Client: Which surface of the target does the binder cover?

Consultant: It covers an exposed strand, the neighbouring helical face and nearby loops of a 1,4-dihydroxy-2-naphthoyl-CoA hydrolase from Myxococcota. Every structure and binding effect discussed here is inferred by computation, not observed.

Client: The target sequence is: MTTSTGPGVHKLAIEVRFGDCDPAGIVYFPRFFDFFHQAMETWFPTHLGFGYDEFVRVRKLGFPAVHTEADFERPSRFGERIEIHQRVTKLGRSSIGFAYEVHGEDGRRATGRSVCVVMNLDERSPEHGKSVALPEQLRARILAFGLSDH

The starting design, an 87-residue minibinder, is: GHFRMVWRPDKGELEVEIRDRDDDDSARETERLDSDLSVEEIARAIAEALNKALRKFSGEPRLPPEFDLRSFAWLAQFVLLFLRRNR

A model of the two together, with the target as the first chain:
């Protein structure tokens, strides 16, 4: 799907910290899923026009990952700056597919993929815990950001 | 290496798979996540599933101690919602 006018890539710089690493100074792989989540959180204010905190606390919506995968190709080390590149690859009724790349100075370190579903978090609602169709304004903003085949 | 994690709400199960793409070596673990668990208990179960898969695959767990899994708390929150909906 290529009709969007947006750039289609969100980028987040990460400084690899001591706490991200095993004793050899290599990022242990589950930390990358936190990095991907940070990219997704920052994607909201940067490209959708409102913060992820508003999405959760005010709109009472959740965005759980129901599928996540990653391929780890080369290590990332304590003290490096890496960059997470985030694209949207699918846009369903209530779900969004993401692709991630992790880049260091010498090239790509890892790739990731996830599918997240919008979900009602309002405990007072009879719809609590059910998936929610993407509001049309939000869908339009995601389409303007742009989808890619990644 | 390749990593996959899939939440299966109809079974209340979390599947974790780790494999070497070139060797077809793999470790797969499935954990049942009850809707009665606290956020911390679900995070611990996720860490246990990851540690089991890592031990089978490499013989060496690389995750922090199982009770210090704040990095997975966001997943545990949403998994708990799914489990409650399926009861």
């Amino acid at each position: 799907m290529t009709t969007s006018t947006g750039p289609g890539v969100h980028k987040l710089a990460i400084e690899v910290r001591f706490g991200d690493c095993d004793p050899a100074g290599i990022v242990y792989f589950p930390r990358f899923f936190d990095f991907f989540h940070q990219a997704m959180e920052t994607w909201f204010p940067t490209h959708l026009g409102f913060g992820y905190d508003e999405f959760v606390r005010v709109r009472k919506l959740g965005f759980p990952a129901v599928h996540t995968e990653a391929d780890f190709e080369r290590p990332s080390r304590f003290g490096e700056r890496i960059e997470i590149h985030q694209r949207v690859t699918k846009l369903g009724r209530s779900s969004i597919g993401f692709a991630y790349e992790v880049h260091g100075e010498d090239g790509r370190r890892a790739t990731g993929r996830s599918v997240c579903v919008v979900m009602n978090l309002d405990e007072r609602s009879p719809e609590h815990g059910k998936s929610v169709a993407l509001p049309e304004q939000l869908r339009a903003r995601i389409l303007a950001f742009g989808l890619s085949d990644h | 290496g390749h990593f996959r994690m899939v939440w299966r709400p109809d079974k209340g199960e979390l599947e974790v798979e780790i494999r070497d793409r070139d060797d077809d070596d793999s470790a797969r673990e499935t954990e049942r996540l009850d809707s009665d668990l606290s956020v911390e208990e679900i995070a611990r179960a996720i860490a246990e599933a990851l540690n089991k898969a890592l031990r089978k695959f490499s013989g060496e767990p690389r995750l922090p101690p199982e009770f210090d899994l704040r990095s997975f708390a966001w997943l545990a929150q949403f998994v708990l919602l799914f489990l409650r909906r399926n009861r």

How do they meet?

Consultant: The binder's first strand pairs with target V66, T68, A70 and F72 through backbone hydrogen bonds. Its second helix runs from target P30 and R31, past H37, to M119 and L121. Each candidate is built on and compared with the template, the best design so far. Changes always refer to the binder, as does any residue not marked as the target's.

Client: What does M5→T + F78→W + R85→I do?

Consultant: It ranks about level, so the template stays. On the strand, T5 trades packing against target T68 for a hydrogen bond. On the second helix, W78 additionally reaches target V56, and I85 adds target H128. The extra contacts bring no net gain.

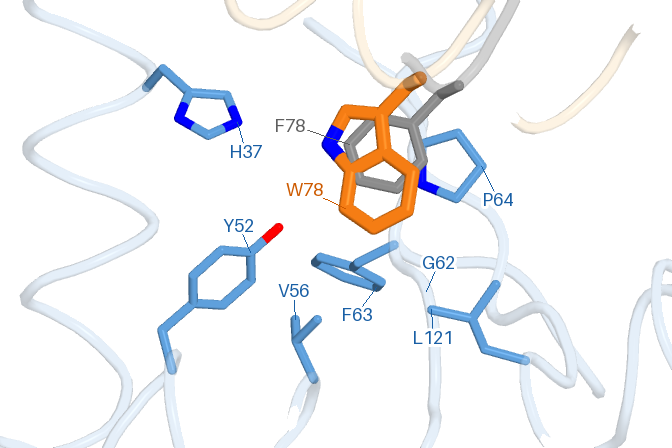
F78→W near target V56, G62, P64 and L121, with the old side chain gray, the new one orange and the target blue. In every panel, a dashed line is a polar contact in that particular model; only those that persist from model to model count as bonds in the text.

Client: And G1→M + P65→N?

Consultant: This candidate ranks better and becomes the template. M1 keeps the backbone bond to target F72 and adds a flexible hydrophobic side chain against target F29 and F72. That is the likely benefit, though N65, which like the proline makes no lasting contact, could help indirectly.

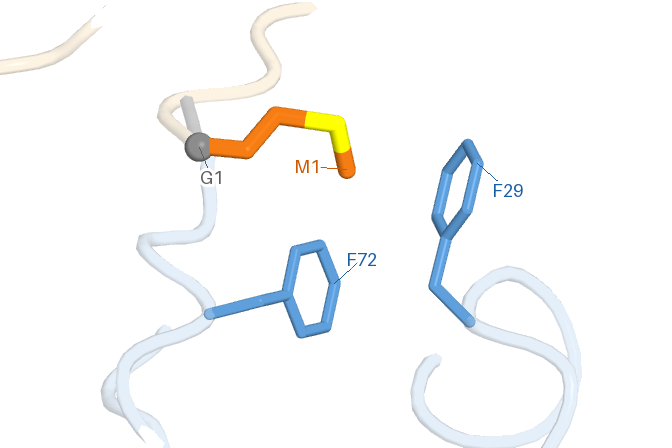
G1→M beside target F29 and F72.

Client: What about L81→I alone?

Consultant: The ranking is essentially unchanged, and leucine stays. This second-helix position shifts its packing from target M119 to H128, apparently an even exchange.

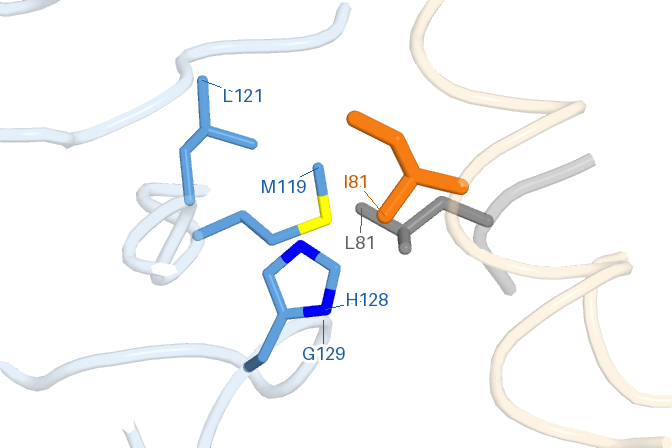
L81→I among target M119, L121, H128 and G129.

Client: How does F67→W + F78→L fare?

Consultant: It is inferior by the score. W67, early in the second helix, extends from target Y28 to G19, D20 and R31, while L78 keeps target P64 but loses G62. Giving up the broad ring at 78 may outweigh the new contacts, or tryptophan may fit poorly.

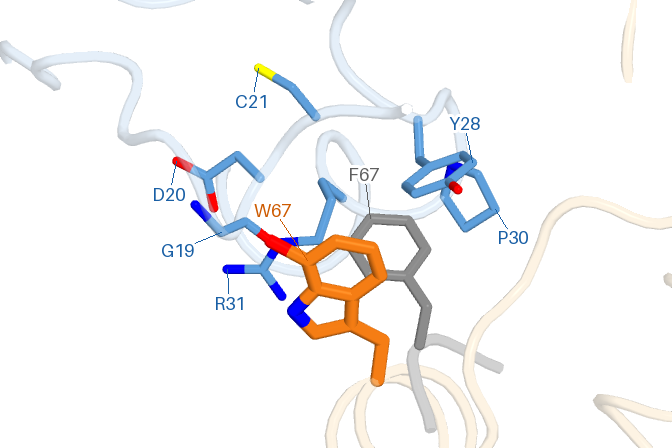
F67→W near target G19, D20, Y28 and R31.

Client: What happens with R4→K + F82→Y?

Consultant: No real difference is predicted, so neither is kept. K4 still lies against target E69 but without the salt bridge, and Y82 leaves target M119. A new salt bridge between binder D68 and target R31 may compensate.

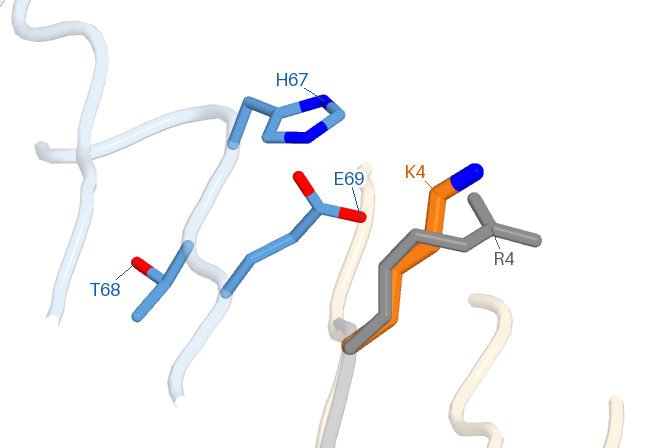
R4→K beside target H67, T68 and E69.

Client: And P64→D + R70→A + S71→T?

Consultant: That ranks worse. The binder's loop proline rests on target Y28, a contact aspartate loses. Position 70 has no stable partner either way, and T71 packs against target P30, which serine only grazes. Losing the proline's nonpolar contact is one plausible cost.

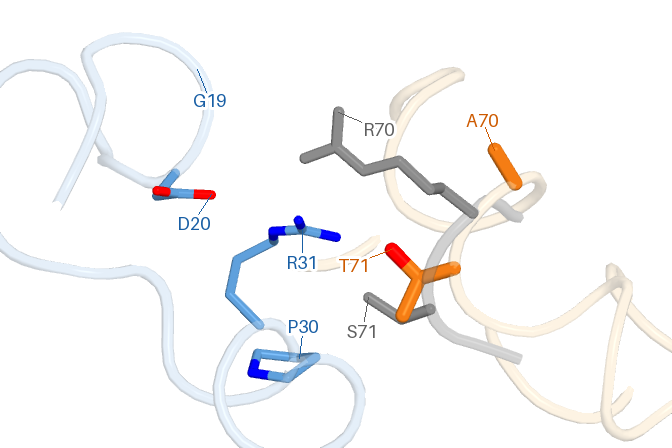
S71→T + R70→A near target G19, D20, P30 and R31.

Client: What about M1→Q + F67→W + L81→E?

Consultant: It is predicted to weaken binding, and its placement is too uncertain to read contacts from. In the template, M1 covers target F29 and F72, F67 meets target Y28, and L81 meets target M119. Making two of these hydrophobic positions polar may be responsible.

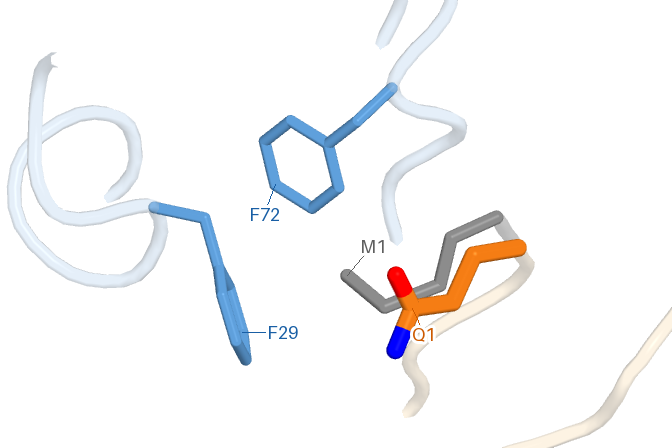
M1→Q with target F29 and F72.

Client: How does R4→E + D68→V + F82→V compare?

Consultant: It is superior by the score, and all three carry forward. E4 gives up the salt bridge and sits near the like charge of target E69, but hydrogen-bonds to target H67. V68 brushes target P30, where aspartate had no regular contact, and V82 keeps target M119. No single change can take credit, though the salt bridge appears dispensable.

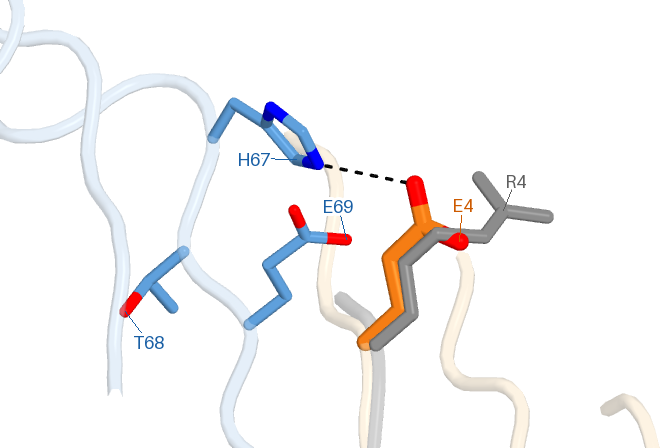
R4→E beside target H67, T68 and E69.

Client: And M5→L + A43→G + W74→Y?

Consultant: Binding is predicted to strengthen, making this the template. L5 preserves the backbone bond and packing with target T68. Y74, on the second helix, retains target H37 but drops A65, and first-helix position 43 stays off the interface. These contacts don't explain the gain.

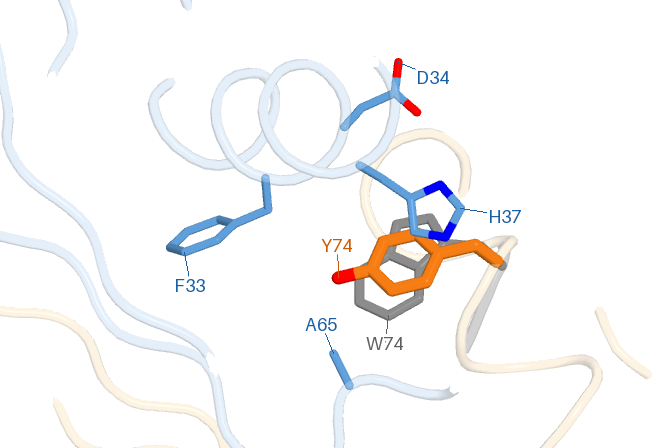
W74→Y near target F33, D34, H37 and A65.

Client: What does R70→Q + S71→D + R85→P do?

Consultant: It ranks far worse. Q70 loses arginine's hydrogen bond to the target G19 backbone. D71 forms a salt bridge with target R31 but loses serine's bond to the target P30 backbone. P85 leaves target H128, and proline may also distort the helix.

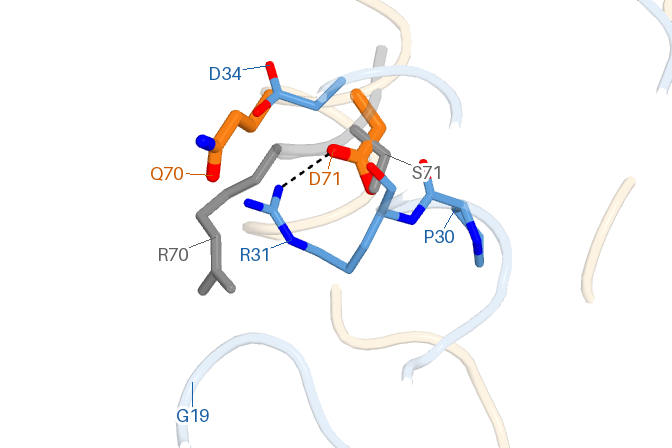
S71→D + R70→Q near target G19, P30, R31 and D34.

Client: What about L81→E by itself?

Consultant: The candidate is inferior by the score. Leucine packs on target H128; glutamate also hydrogen-bonds to it and reaches target L121, but approaches target E123. Charge repulsion and partial burial of a carboxylate probably outweigh the new bond.

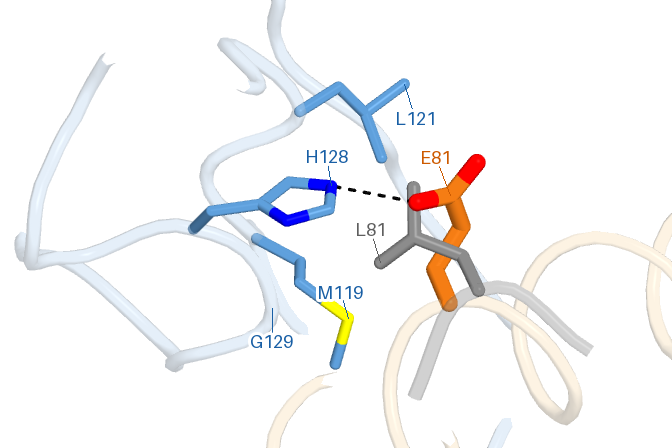
L81→E among target M119, L121, H128 and G129.

Client: And S71→W + F72→Y?

Consultant: Predicted binding weakens sharply. W71 moves onto target F33 and D34, abandoning serine's hydrogen bonds with target P30 and R31, while binder Y72 loses the phenylalanine's contact with target F33. The bulk may stop the helix from seating closely.

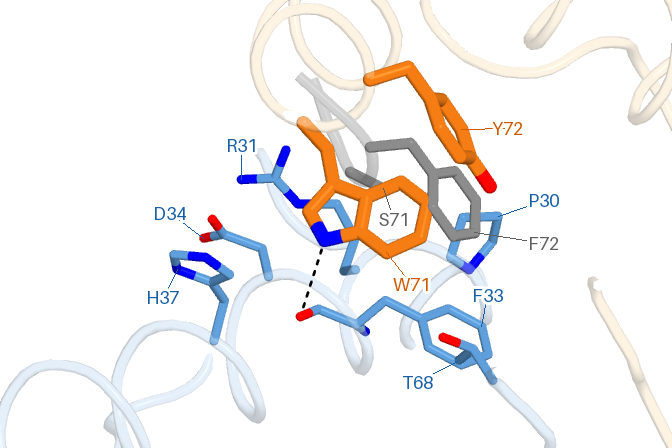
S71→W + F72→Y near target P30, R31, F33 and D34.

Client: How does M1→F fare?

Consultant: It ranks worse. Phenylalanine touches the same target F29 and F72 and keeps the backbone bond, so the contacts offer no explanation. Flexible methionine may simply fit those rings better.

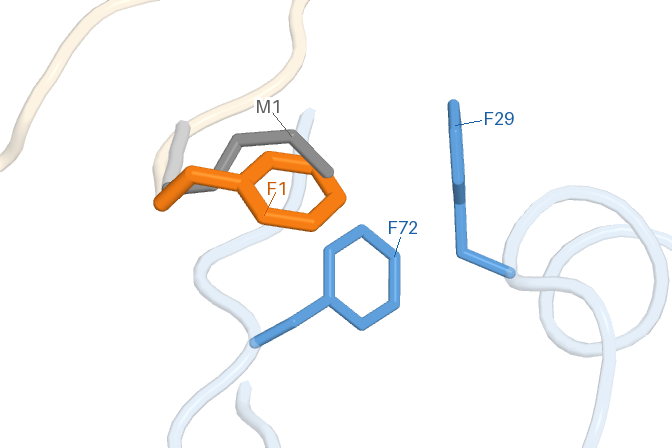
M1→F beside target F29 and F72.

Client: What about E4→T + L5→Q + L81→Y?

Consultant: This one is far inferior by the score. T4 loses target H67, Q5 keeps its backbone bond but stops packing on target T68, and Y81 leaves target H128 to pack and hydrogen-bond at L121. Backbone pairing alone seems not to be enough, although the tyrosine could share the blame.

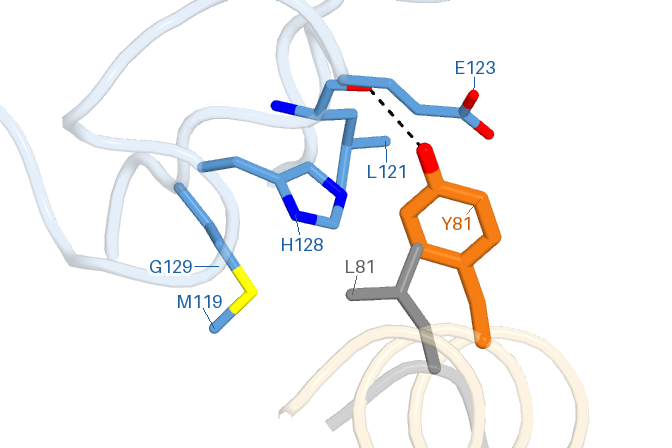
L81→Y near target L121, E123 and H128.

Client: And M1→F + S71→Y + Y74→T?

Consultant: It ranks much worse. F1 keeps its contacts, but Y71 exchanges the bonds with target P30 and R31 for packing on target F33, and T74 moves from target H37 to G62 and P64. The strand loses packing too, suggesting that the binder shifts.

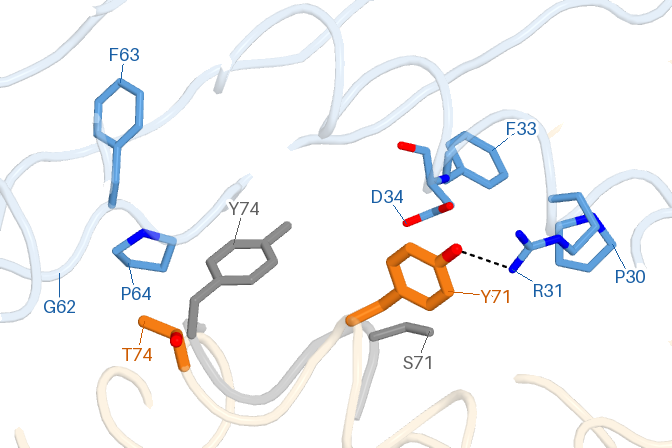
S71→Y + Y74→T near target P30, R31, F33, G62 and P64, with the old binder laid onto the new pose.

Client: What happens with F3→H + R21→E + L50→S?

Consultant: A large weakening of binding is predicted. H3 still meets target F29 and F33, but with a more polar ring, and S50, on the first helix, loses target F29. In a loop, E21 gives up a faint contact with target D71. Poorer hydrophobic cover of that aromatic patch is a likely cause.

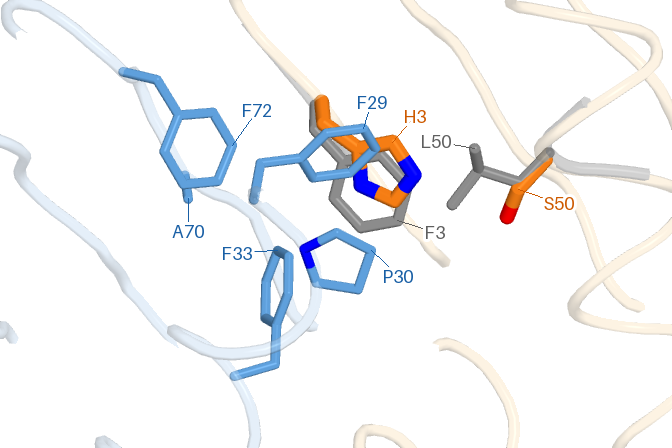
F3→H + L50→S around target F29, P30 and F33.

Client: How does L81→V compare?

Consultant: It ranks better, and valine joins the template. It keeps target H128 and adds L121. Since glutamate reaches both too and isoleucine made no difference on an earlier template, the advantage probably lies in being both compact and nonpolar.

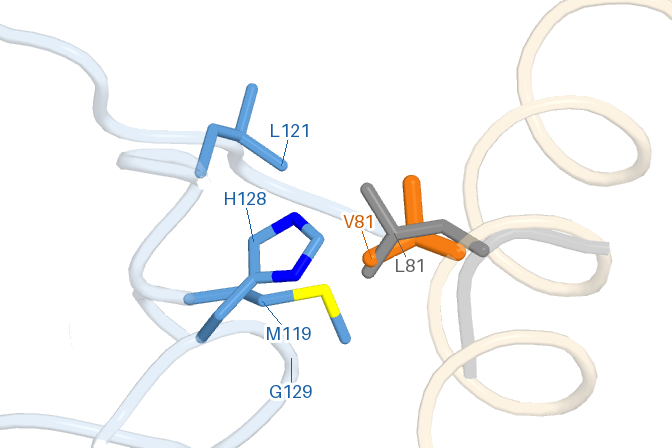
L81→V among target M119, L121, H128 and G129.

Client: And W7→S + S71→D + R85→S?

Consultant: By the score, it is greatly inferior. S7 keeps the strand's backbone bond but loses tryptophan's packing on target P64, V66 and M119. D71 again gains a salt bridge to target R31, at the cost of serine's backbone contacts. S85 hydrogen-bonds to target H128 instead of G129 and loses K130. New polar bonds apparently cannot cover these losses.

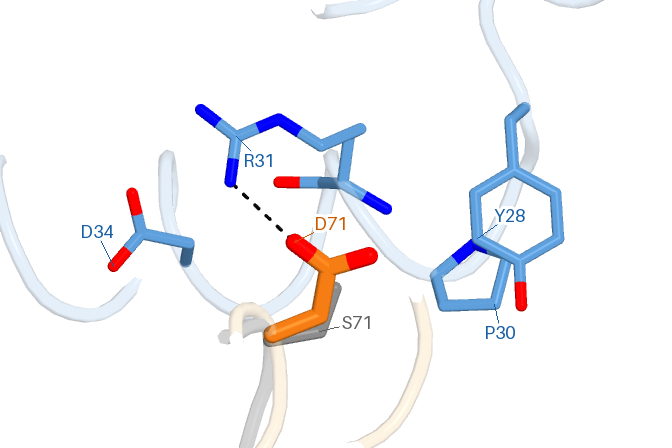
S71→D near target Y28, P30, R31 and D34.

Client: What about L5→V + F72→S + Y74→Q?

Consultant: It ranks far worse, with no reliable placement on the target. In the template, these positions pack on target T68, F33 and H37 respectively. Removing two aromatic rings from the helix face may undermine the fit, but the changes cannot be separated.

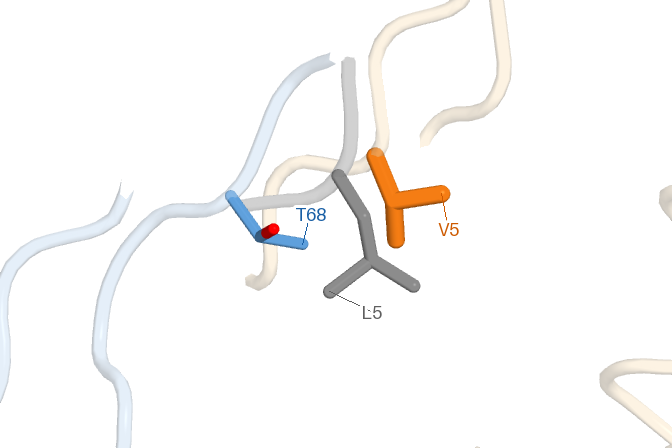
L5→V with target T68.

Client: Which design comes out best overall?

Consultant: The template that gained V81, which ranks far better than the start and has a confidently predicted interface. It carries G1→M + R4→E + M5→L + A43→G + P65→N + D68→V + W74→Y + L81→V + F82→V.

Its sequence is: MHFELVWRPDKGELEVEIRDRDDDDSARETERLDSDLSVEEIGRAIAEALNKALRKFSGEPRLPNEFVLRSFAYLAQFVLVVLRRNR

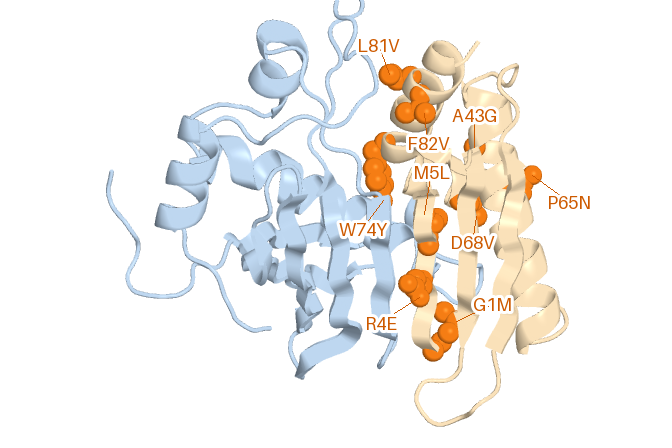
The whole final complex, target pale blue and binder pale orange, with side chains that differ from the start as orange spheres.

Client: So what does this target want from a binder?

Consultant: The predictions favor a strand paired along target V66 to F72, backed by hydrophobic side chains: flexible M1 and aromatic F3 around target F29, helped by L50, then L5 on target T68 and W7 over target P64, V66 and M119. E4 supplies a hydrogen bond to target H67.

Along the helix, they favor small, neutral S71 for hydrogen bonding to target P30 and R31, aromatic rings at 72, 74 and 78 against target F33, H37 and P64 respectively, and a compact nonpolar residue at 81 beside target L121 and H128.

They argue against phenylalanine at 1 and glutamate at 81, each tested alone. Less certainly, because the changes come in groups, they disfavor bulk or negative charge at 71 and polar replacements for the hydrophobic anchors. An added salt bridge or contact does not by itself predict stronger binding.